# Mutating a nanobody against a YCII-related protein

The starting nanobody sat against a YCII-related domain-containing protein from Actinomycetes, with CDR1 and CDR2 beside an acidic helical patch and CDR3 reaching along the helix to neighbouring strands.

Target: MTDYIVLLFGDTEAWWDTPEEERKAAYDAHGRFTEELERRGHTVIGGAELPRASEARSLAPHATSATDGPWTETAEQLGGYYEVRTDDLDDLMEVCTILSATGDAVEVRRTLSEEESA

Starting nanobody: QVQLVESGGGLVQAGGSLRLSCAASGSSISRYIVGWYRQAPGKQRELVAVIATDGRTYYADSVEGRSTISSDNAKNTVYLQLSSLKPEDTAVYYCNAWVRDPSRPFHGKDYWGQGTQVTVSS

In silico complex, binder last:
Amino acid sequence: MTDYIVLLFGDTEAWWDTPEEERKAAYDAHGRFTEELERRGHTVIGGAELPRASEARSLAPHATSATDGPWTETAEQLGGYYEVRTDDLDDLMEVCTILSATGDAVEVRRTLSEEESA
Amino acid sequence: QVQLVESGGGLVQAGGSLRLSCAASGSSISRYIVGWYRQAPGKQRELVAVIATDGRTYYADSVEGRSTISSDNAKNTVYLQLSSLKPEDTAVYYCNAWVRDPSRPFHGKDYWGQGTQVTVSS
């Protein structure tokens, strides 16, 4: 069993400006995603939905004071994440197509094990 | 938590009208996106109408121009007025309240009533 972080990127300003009922459809897709992960033997161990990237505060390398907004100035920003435990990354990626269908970019990164970090 | 009770269904002649009520208790209905859904025998449940928390309304094509969804926050009740009823409108009508679930990221929480039967005879 290996732990992965599933990162979701999109236009967070447009997302939160989107009418509530249109956001509901994406939330329903997230429900299908987590249900399908569990059905296939993956484990969701954590996650969070994030507010608008404009609400972030950032510190550049070596900075001693924060600036408002996200560190990167790209149009797509981190909107949230899941932590998933699985032994089948290819199957995890297949289930993640449920999320990419909502319009987010999905990036999956392995987290280091305790032995690897020692 | 919100509890929902539908009422106002019954037997009606084609061309007639009904007003369905969704009475809420345990929480203010104004905190939820409220929808009416219907399910005919052997069919999937389908959306009929939605009223958002800011009062905007949306209707399925099949009832556009023949239905009105509205909220009475003082009575904690959402209504669906159906007119020009057709035999095809025969179904169990369900009220749904939806809200973001703050305990599960990216998830909502649905609350359903028990349904009310609408039967339209020709």
């Amino acid at each position: 069993m290996t732990d992965y972080i599933v990162l979701l990127f999109g236009d967070t300003e447009a997302w939160w400006d989107t009418p509530e009922e249109e956001r509901k459809a994406a939330y329903d897709a997230h429900g299908r995603f987590t249900e399908e992960l569990e059905r296939r033997g993956h484990t969701v161990i954590g996650g969070a939905e994030l507010p608008r990237a404009s609400e972030a505060r950032s510190l550049a390398p070596h900075a001693t004071s924060a600036t408002d907004g996200p560190w990167t100035e790209t149009a797509e920003q981190l909107g949230g994440y899941y932590e998933v435990r699985t032994d089948d990354l290819d199957d995890l990626m297949e289930v993640c197509t449920i999320l990419s269908a909502t319009g987010d970019a999905v990036e999956v990164r392995r987290t280091l094990s305790e032995e690897e970090s020692a | 938590q919100v509890q929902l009770v539908e009422s106002g269904g019954g037997l009606v002649q084609a061309g007639g009208s009904l007003r369905l009520s969704c009475a809420a208790s345990g929480s203010s209905i104004s905190r939820y996106i409220v929808g009416w859904y219907r399910q005919a025998p052997g069919k999937q449940r389908e959306l009929v109408a939605v009223i958002a928390t800011d009062g905007r309304t949306y209707y399925a094509d099949s009832v556009e121009g023949r239905s009105t969804i509205s909220s009475d926050n003082a009575k904690n009740t959402v209504y669906l007025q159906l007119s020009s009823l057709k035999p095809e409108d025969t179904a169990v009508y369900y009220c749904n309240a939806w809200v973001r679930d703050p305990s599960r990221p990216f998830h909502g929480k649905d609350y359903w009533g028990q349904g009310t039967q609408v039967t339209v005879s020709s």

Numbering is sequential along each chain, without an antibody scheme, and residues are the nanobody's unless labelled as the target's. All structures and effects here came from comparing computer predictions, with nothing measured. Each design was judged against the parent, the best one up to that point.

## Around the CDR loops

The first design made W98Q in CDR3, where the tryptophan lay against target K24 and Y27. Predicted binding was essentially unchanged, so the parent stayed. Glutamine only grazed target K24, Y27 and D28, and H107 lost its hydrogen bond to target T34. New contacts from I33 and Y37 to target K24 may have compensated.

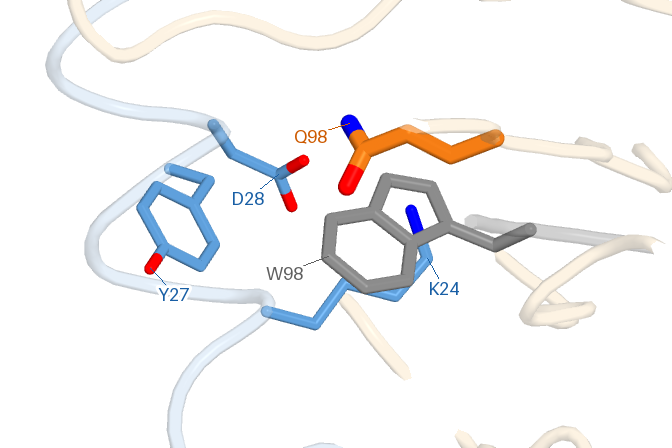
W98Q with target K24, Y27 and D28; in close-ups the old side chain is gray, the new one orange and the target blue. Each close-up shows one of several predicted models, with close polar atoms joined by dashes; the description keeps to bonds found in a majority of the models.

Y58W replaced a CDR2 tyrosine that just brushed target E21. It ranked worse and was dropped. The model could not place this variant reliably, though excess bulk is a possible cause.

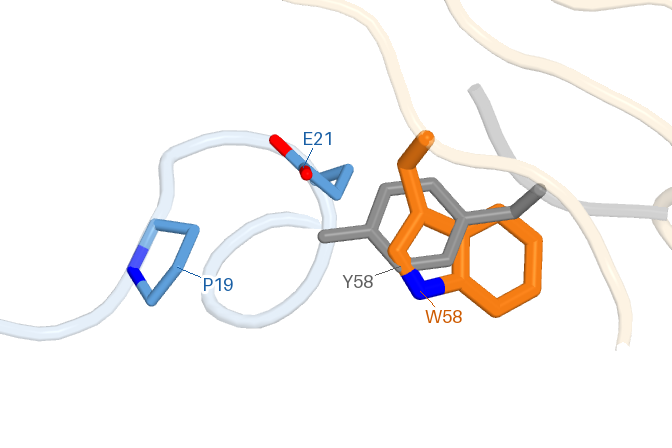
Y58W with target P19 and E21.

R104S and G108M came together in CDR3. R104 had no consistent partner, and G108 lightly touched target Y27. The pair was predicted to destabilize the complex and was discarded. With the binding mode uncertain, contacts offered no explanation.

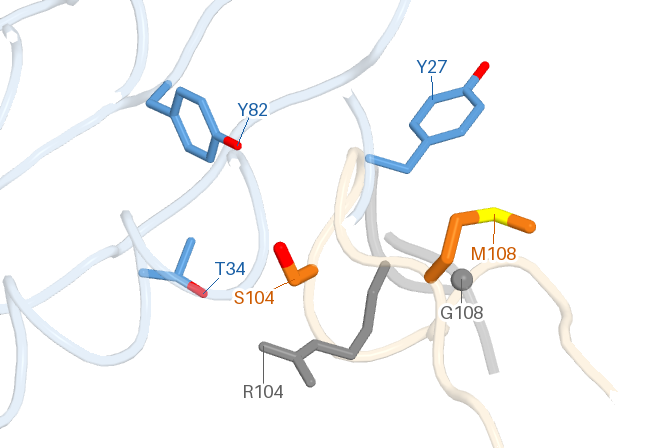
G108M and R104S with target Y27, T34 and Y82.

In CDR1, I33F changed an isoleucine resting on target E20. Computed binding went down, and isoleucine stayed. No dependable pose emerged; perhaps a rigid ring fitted poorly in the space of a compact, branched side chain.

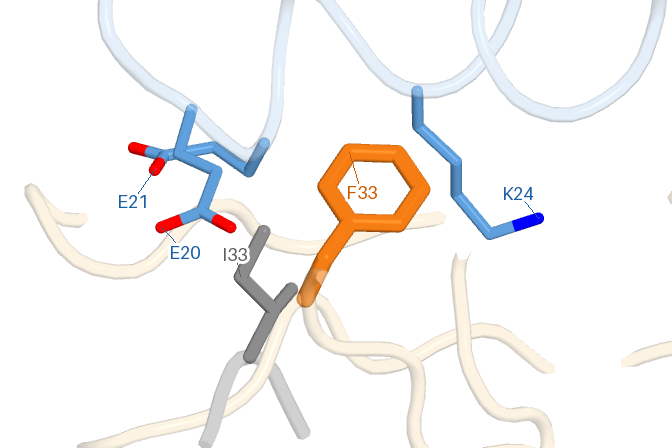
I33F with target E20, E21 and K24.

The next design combined R56L and Y58W in CDR2. R56 had leaned on target P19 and formed a salt bridge with target E21, which Y58 skimmed. The combination was expected to hurt and was set aside, its placement unresolved. Leucine cannot form that bridge, but Y58W had already ranked worse alone, leaving the cost of R56L unknown.

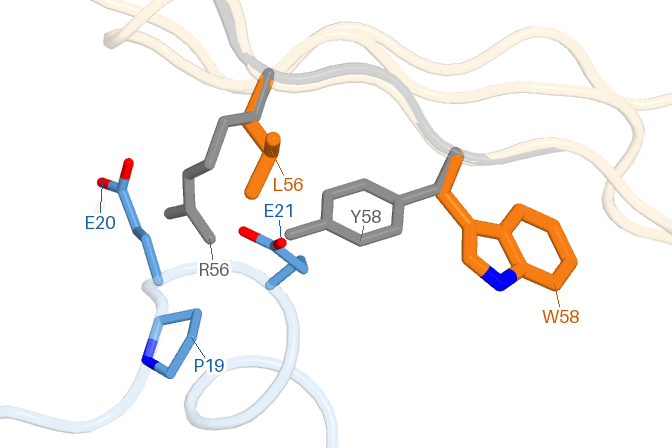
R56L and Y58W, superimposed on the earlier design's pose, with target P19, E20 and E21.

R100E and R104N changed two CDR3 arginines. R100 lay on target Y27 and paired with target E49, while R104 had no regular contact. This design ranked below the parent and went no further. Its pose was uncertain, but a glutamate facing target E49 would plausibly be repelled.

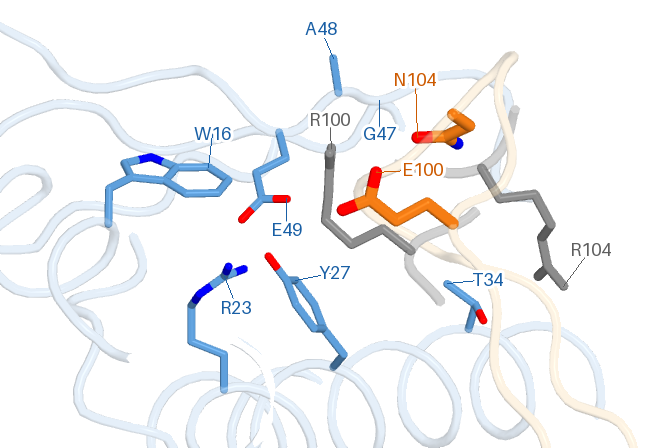
R100E and R104N with target W16, R23, Y27, T34, G47, A48 and E49.

I33T with R100L altered the contact with target E20 and those with target Y27 and E49, respectively. The pair was predicted to diminish binding and was not kept. There was no trustworthy pose to inspect. Threonine offers less nonpolar surface and leucine cannot hydrogen-bond through its side chain, so either could have mattered.

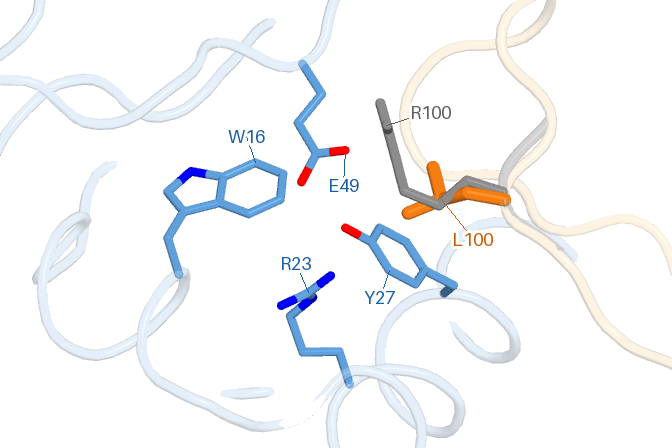
R100L with target W16, R23, Y27 and E49.

R56V was paired with F106T. R56 contacted target P19 and E21, while CDR3's F106 nestled among target L8, H30, A48, E49, G80 and Y82. Computed binding fell, and the parent remained. The model settled on no clear arrangement. Removing both a salt bridge and a well-enclosed ring probably cost too much, though their shares could not be separated.

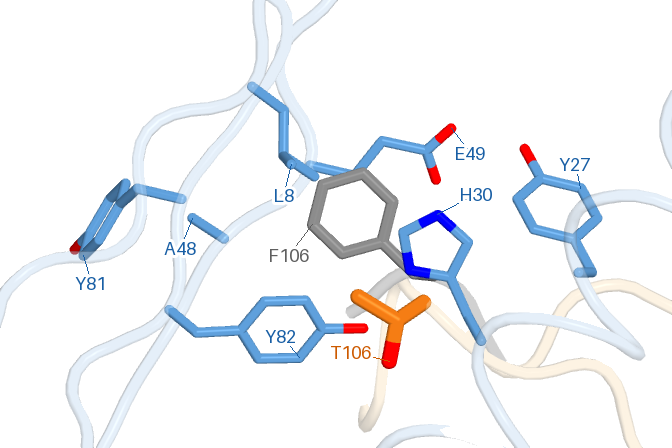
F106T, superimposed on the earlier design's pose, with target L8, Y27, H30, A48, E49, Y81 and Y82.

## CDR2, CDR3 and the target's acidic residues

T53S trimmed a CDR2 threonine that hydrogen-bonded to target E20. The ranking hardly moved, so threonine stayed. Serine kept that bond and added one involving the backbone, suggesting that the methyl group contributed little.

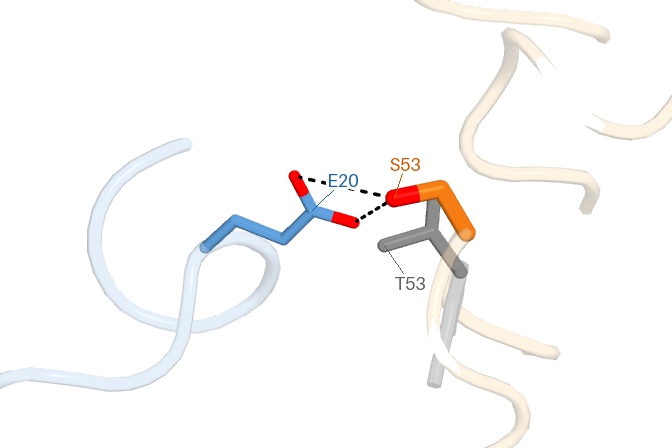
T53S with target E20.

Y58L returned to the tyrosine at the edge of target E21. It was predicted to stabilize the complex and became the parent. Leucine had no persistent contact itself, but A52 and T53 now pressed against target E20, even as D54 came near that like charge. A smaller residue may have let CDR2 settle closer, which would also fit the tryptophan result.

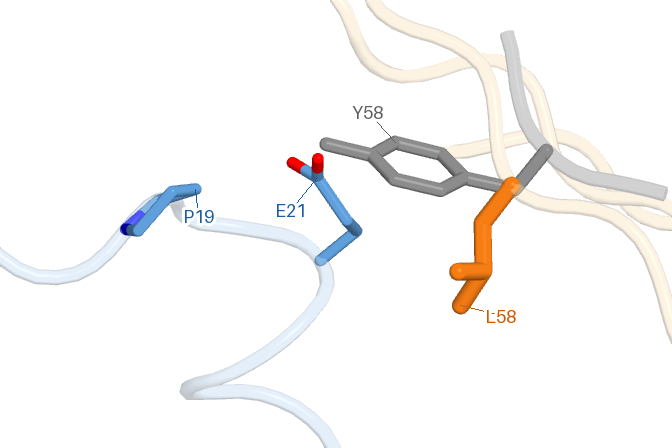
Y58L with target P19 and E21.

A52S and R100Y followed. A52 had touched target E20, and R100 had spanned target Y27 and E49. Computed binding went up, and both were carried forward. S52 reached target E20 and E21, while Y100 lay on target Y27 and hydrogen-bonded to target E49. Elsewhere, Y37 bonded to target K24, H107 bonded to the backbone of target H30, and F106 met target Y27. Tyrosine plausibly suited a spot needing both a flat surface and a polar tip, although neither mutation was tried alone.

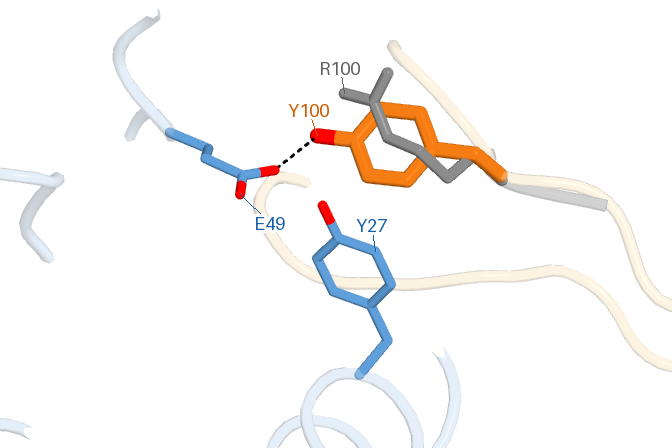
R100Y with target Y27 and E49.

Next came T53R and G108I. T53 had packed against and hydrogen-bonded to target E20, while G108 had no lasting contact. The pair was predicted to boost binding greatly and became the parent. R53 formed a salt bridge with target E20, and I108 covered target K24 and Y27.

Nearby, D110 paired with target K24, I33 reached target E21 and W98 reached target E20. The contacts of Y37 with target K24, S52 with target E20 and F106 with target Y27 disappeared. Complementary charge and added nonpolar packing could each explain the gain.

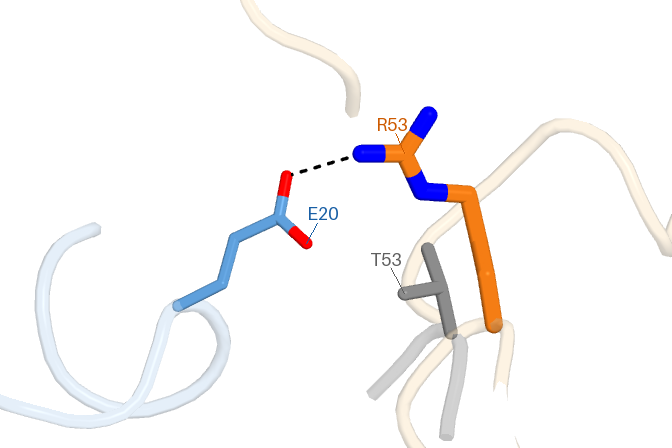
T53R with target E20.

## CDR3's rings and CDR1 position 33

W98Y and F106Q changed the tryptophan lying across target E20, K24 and Y27 and the phenylalanine in the pocket by target L8 and Y82. This design ranked far worse and was discarded. The nanobody shifted: Y98 kept target K24 and Y27, but Q106 merely grazed target G47, and Y100 lost both partners. I33 traded target E21 for K24, and Y37 bonded to target K24 and D28. Emptying the pocket was the likelier cause, since position 98 had tolerated glutamine in an earlier parent, but this remained an inference.

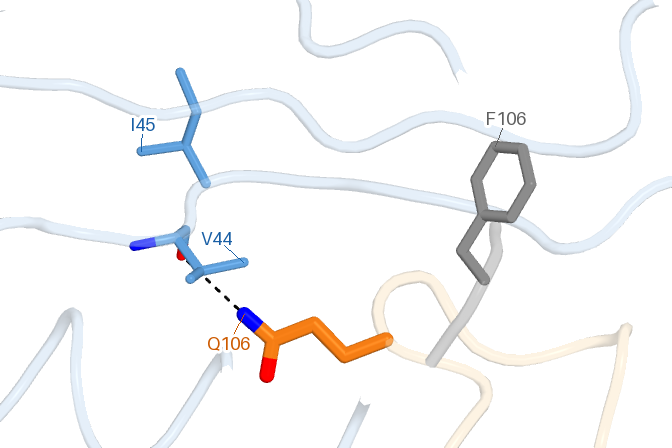
F106Q with target V44 and I45, the old nanobody superimposed on the new pose.

I33K put a positive charge where isoleucine sat against target E20 and E21. Computed binding dropped sharply, so the parent stayed. Lysine formed a salt bridge with target E20 but lost target E21, as did S52, while L58 picked it up. Shape apparently mattered more than charge here, and R53 already paired with target E20.

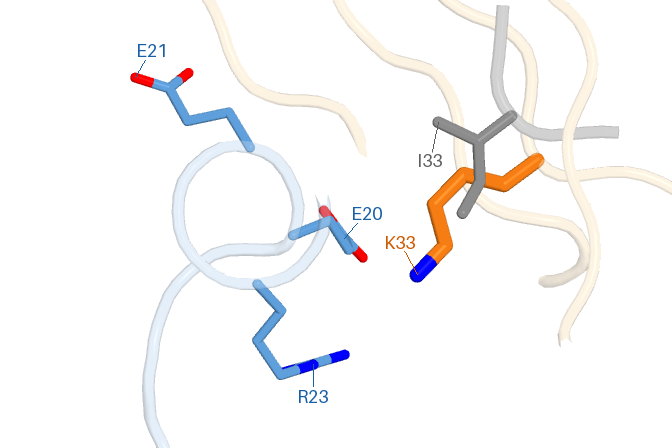
I33K with target E20, E21 and R23.

I33F reappeared alongside H107I. I33 had touched target E20 and E21; H107 had rested on target H30 and T34, hydrogen-bonding to the latter. The pair was expected to hurt badly and was rejected. F33 kept both glutamates, but I107 only skimmed target H30, G31 and T34. W98 lost target Y27, Y100 its bond to target E49, and S52 its hold on target E21, despite new contacts from L58 and F106. Losing histidine's polar ring may have added to the penalty seen earlier for I33F.

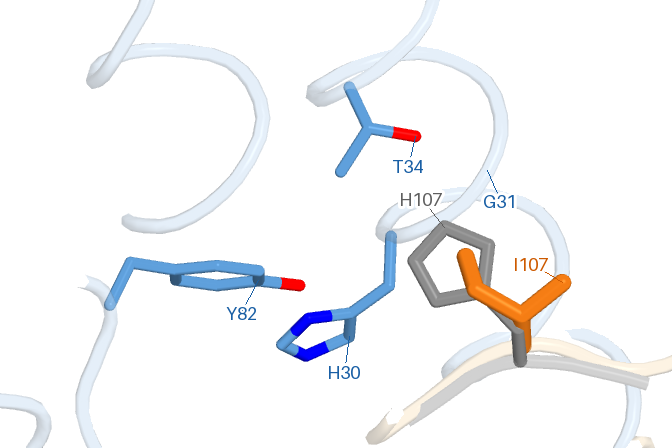
H107I with target H30, G31, T34 and Y82.

I33L and Y100H altered the residue against target E20 and E21 and the one bridging target Y27 and E49. The design ranked worse and was not adopted. L33 kept both contacts, while L58 replaced S52 against target E21. H100 stayed on target Y27 without bonding to target E49, perhaps being too short. Leucine's different branching could also have contributed.

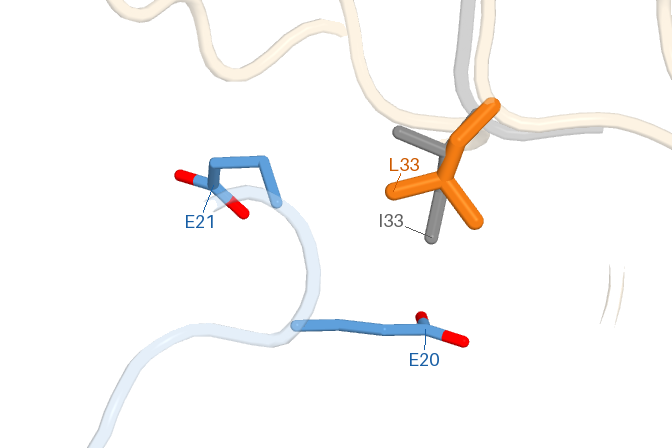
I33L with target E20 and E21.

## What the target wants

The best design carried A52S, T53R, Y58L, R100Y and G108I. It ranked far above the start, with a confidently predicted interface.

Final nanobody: QVQLVESGGGLVQAGGSLRLSCAASGSSISRYIVGWYRQAPGKQRELVAVISRDGRTLYADSVEGRSTISSDNAKNTVYLQLSSLKPEDTAVYYCNAWVYDPSRPFHIKDYWGQGTQVTVSS

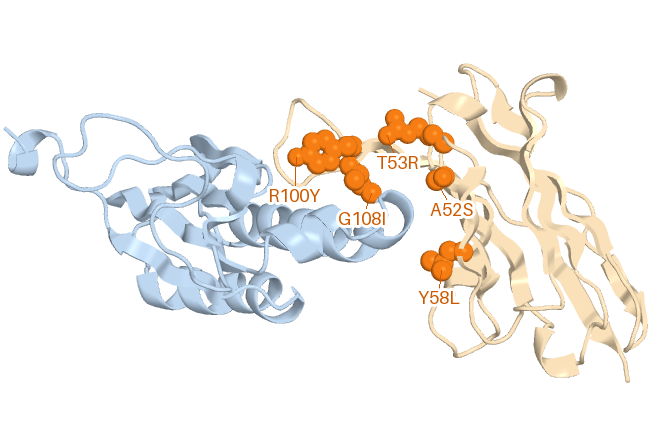
The final complex, with the target pale blue, the nanobody pale orange and the changed side chains as orange spheres.

The predictions favored arginines at CDR2 positions 53 and 56 facing target E20 and E21, with a small residue at 52 and leucine at 58, which ended up against target E22. Position 33 did best as isoleucine, as every design replacing it ranked worse.

In CDR3, they favored nonpolar cover for target K24 and Y27 from I108 and the seemingly more replaceable W98, with D110 pairing with target K24. Y100 supplied a ring for target Y27 and a hydrogen bond for target E49. P105 lay on target G47 and A48, F106 filled the pocket, and H107 bonded to target T34.

The predictions argued against extra bulk at 58 and lysine or phenylalanine at 33. On weaker evidence from paired mutations, they also disfavored polar residues at 106 and losing the hydrogen bonds at 100 and 107.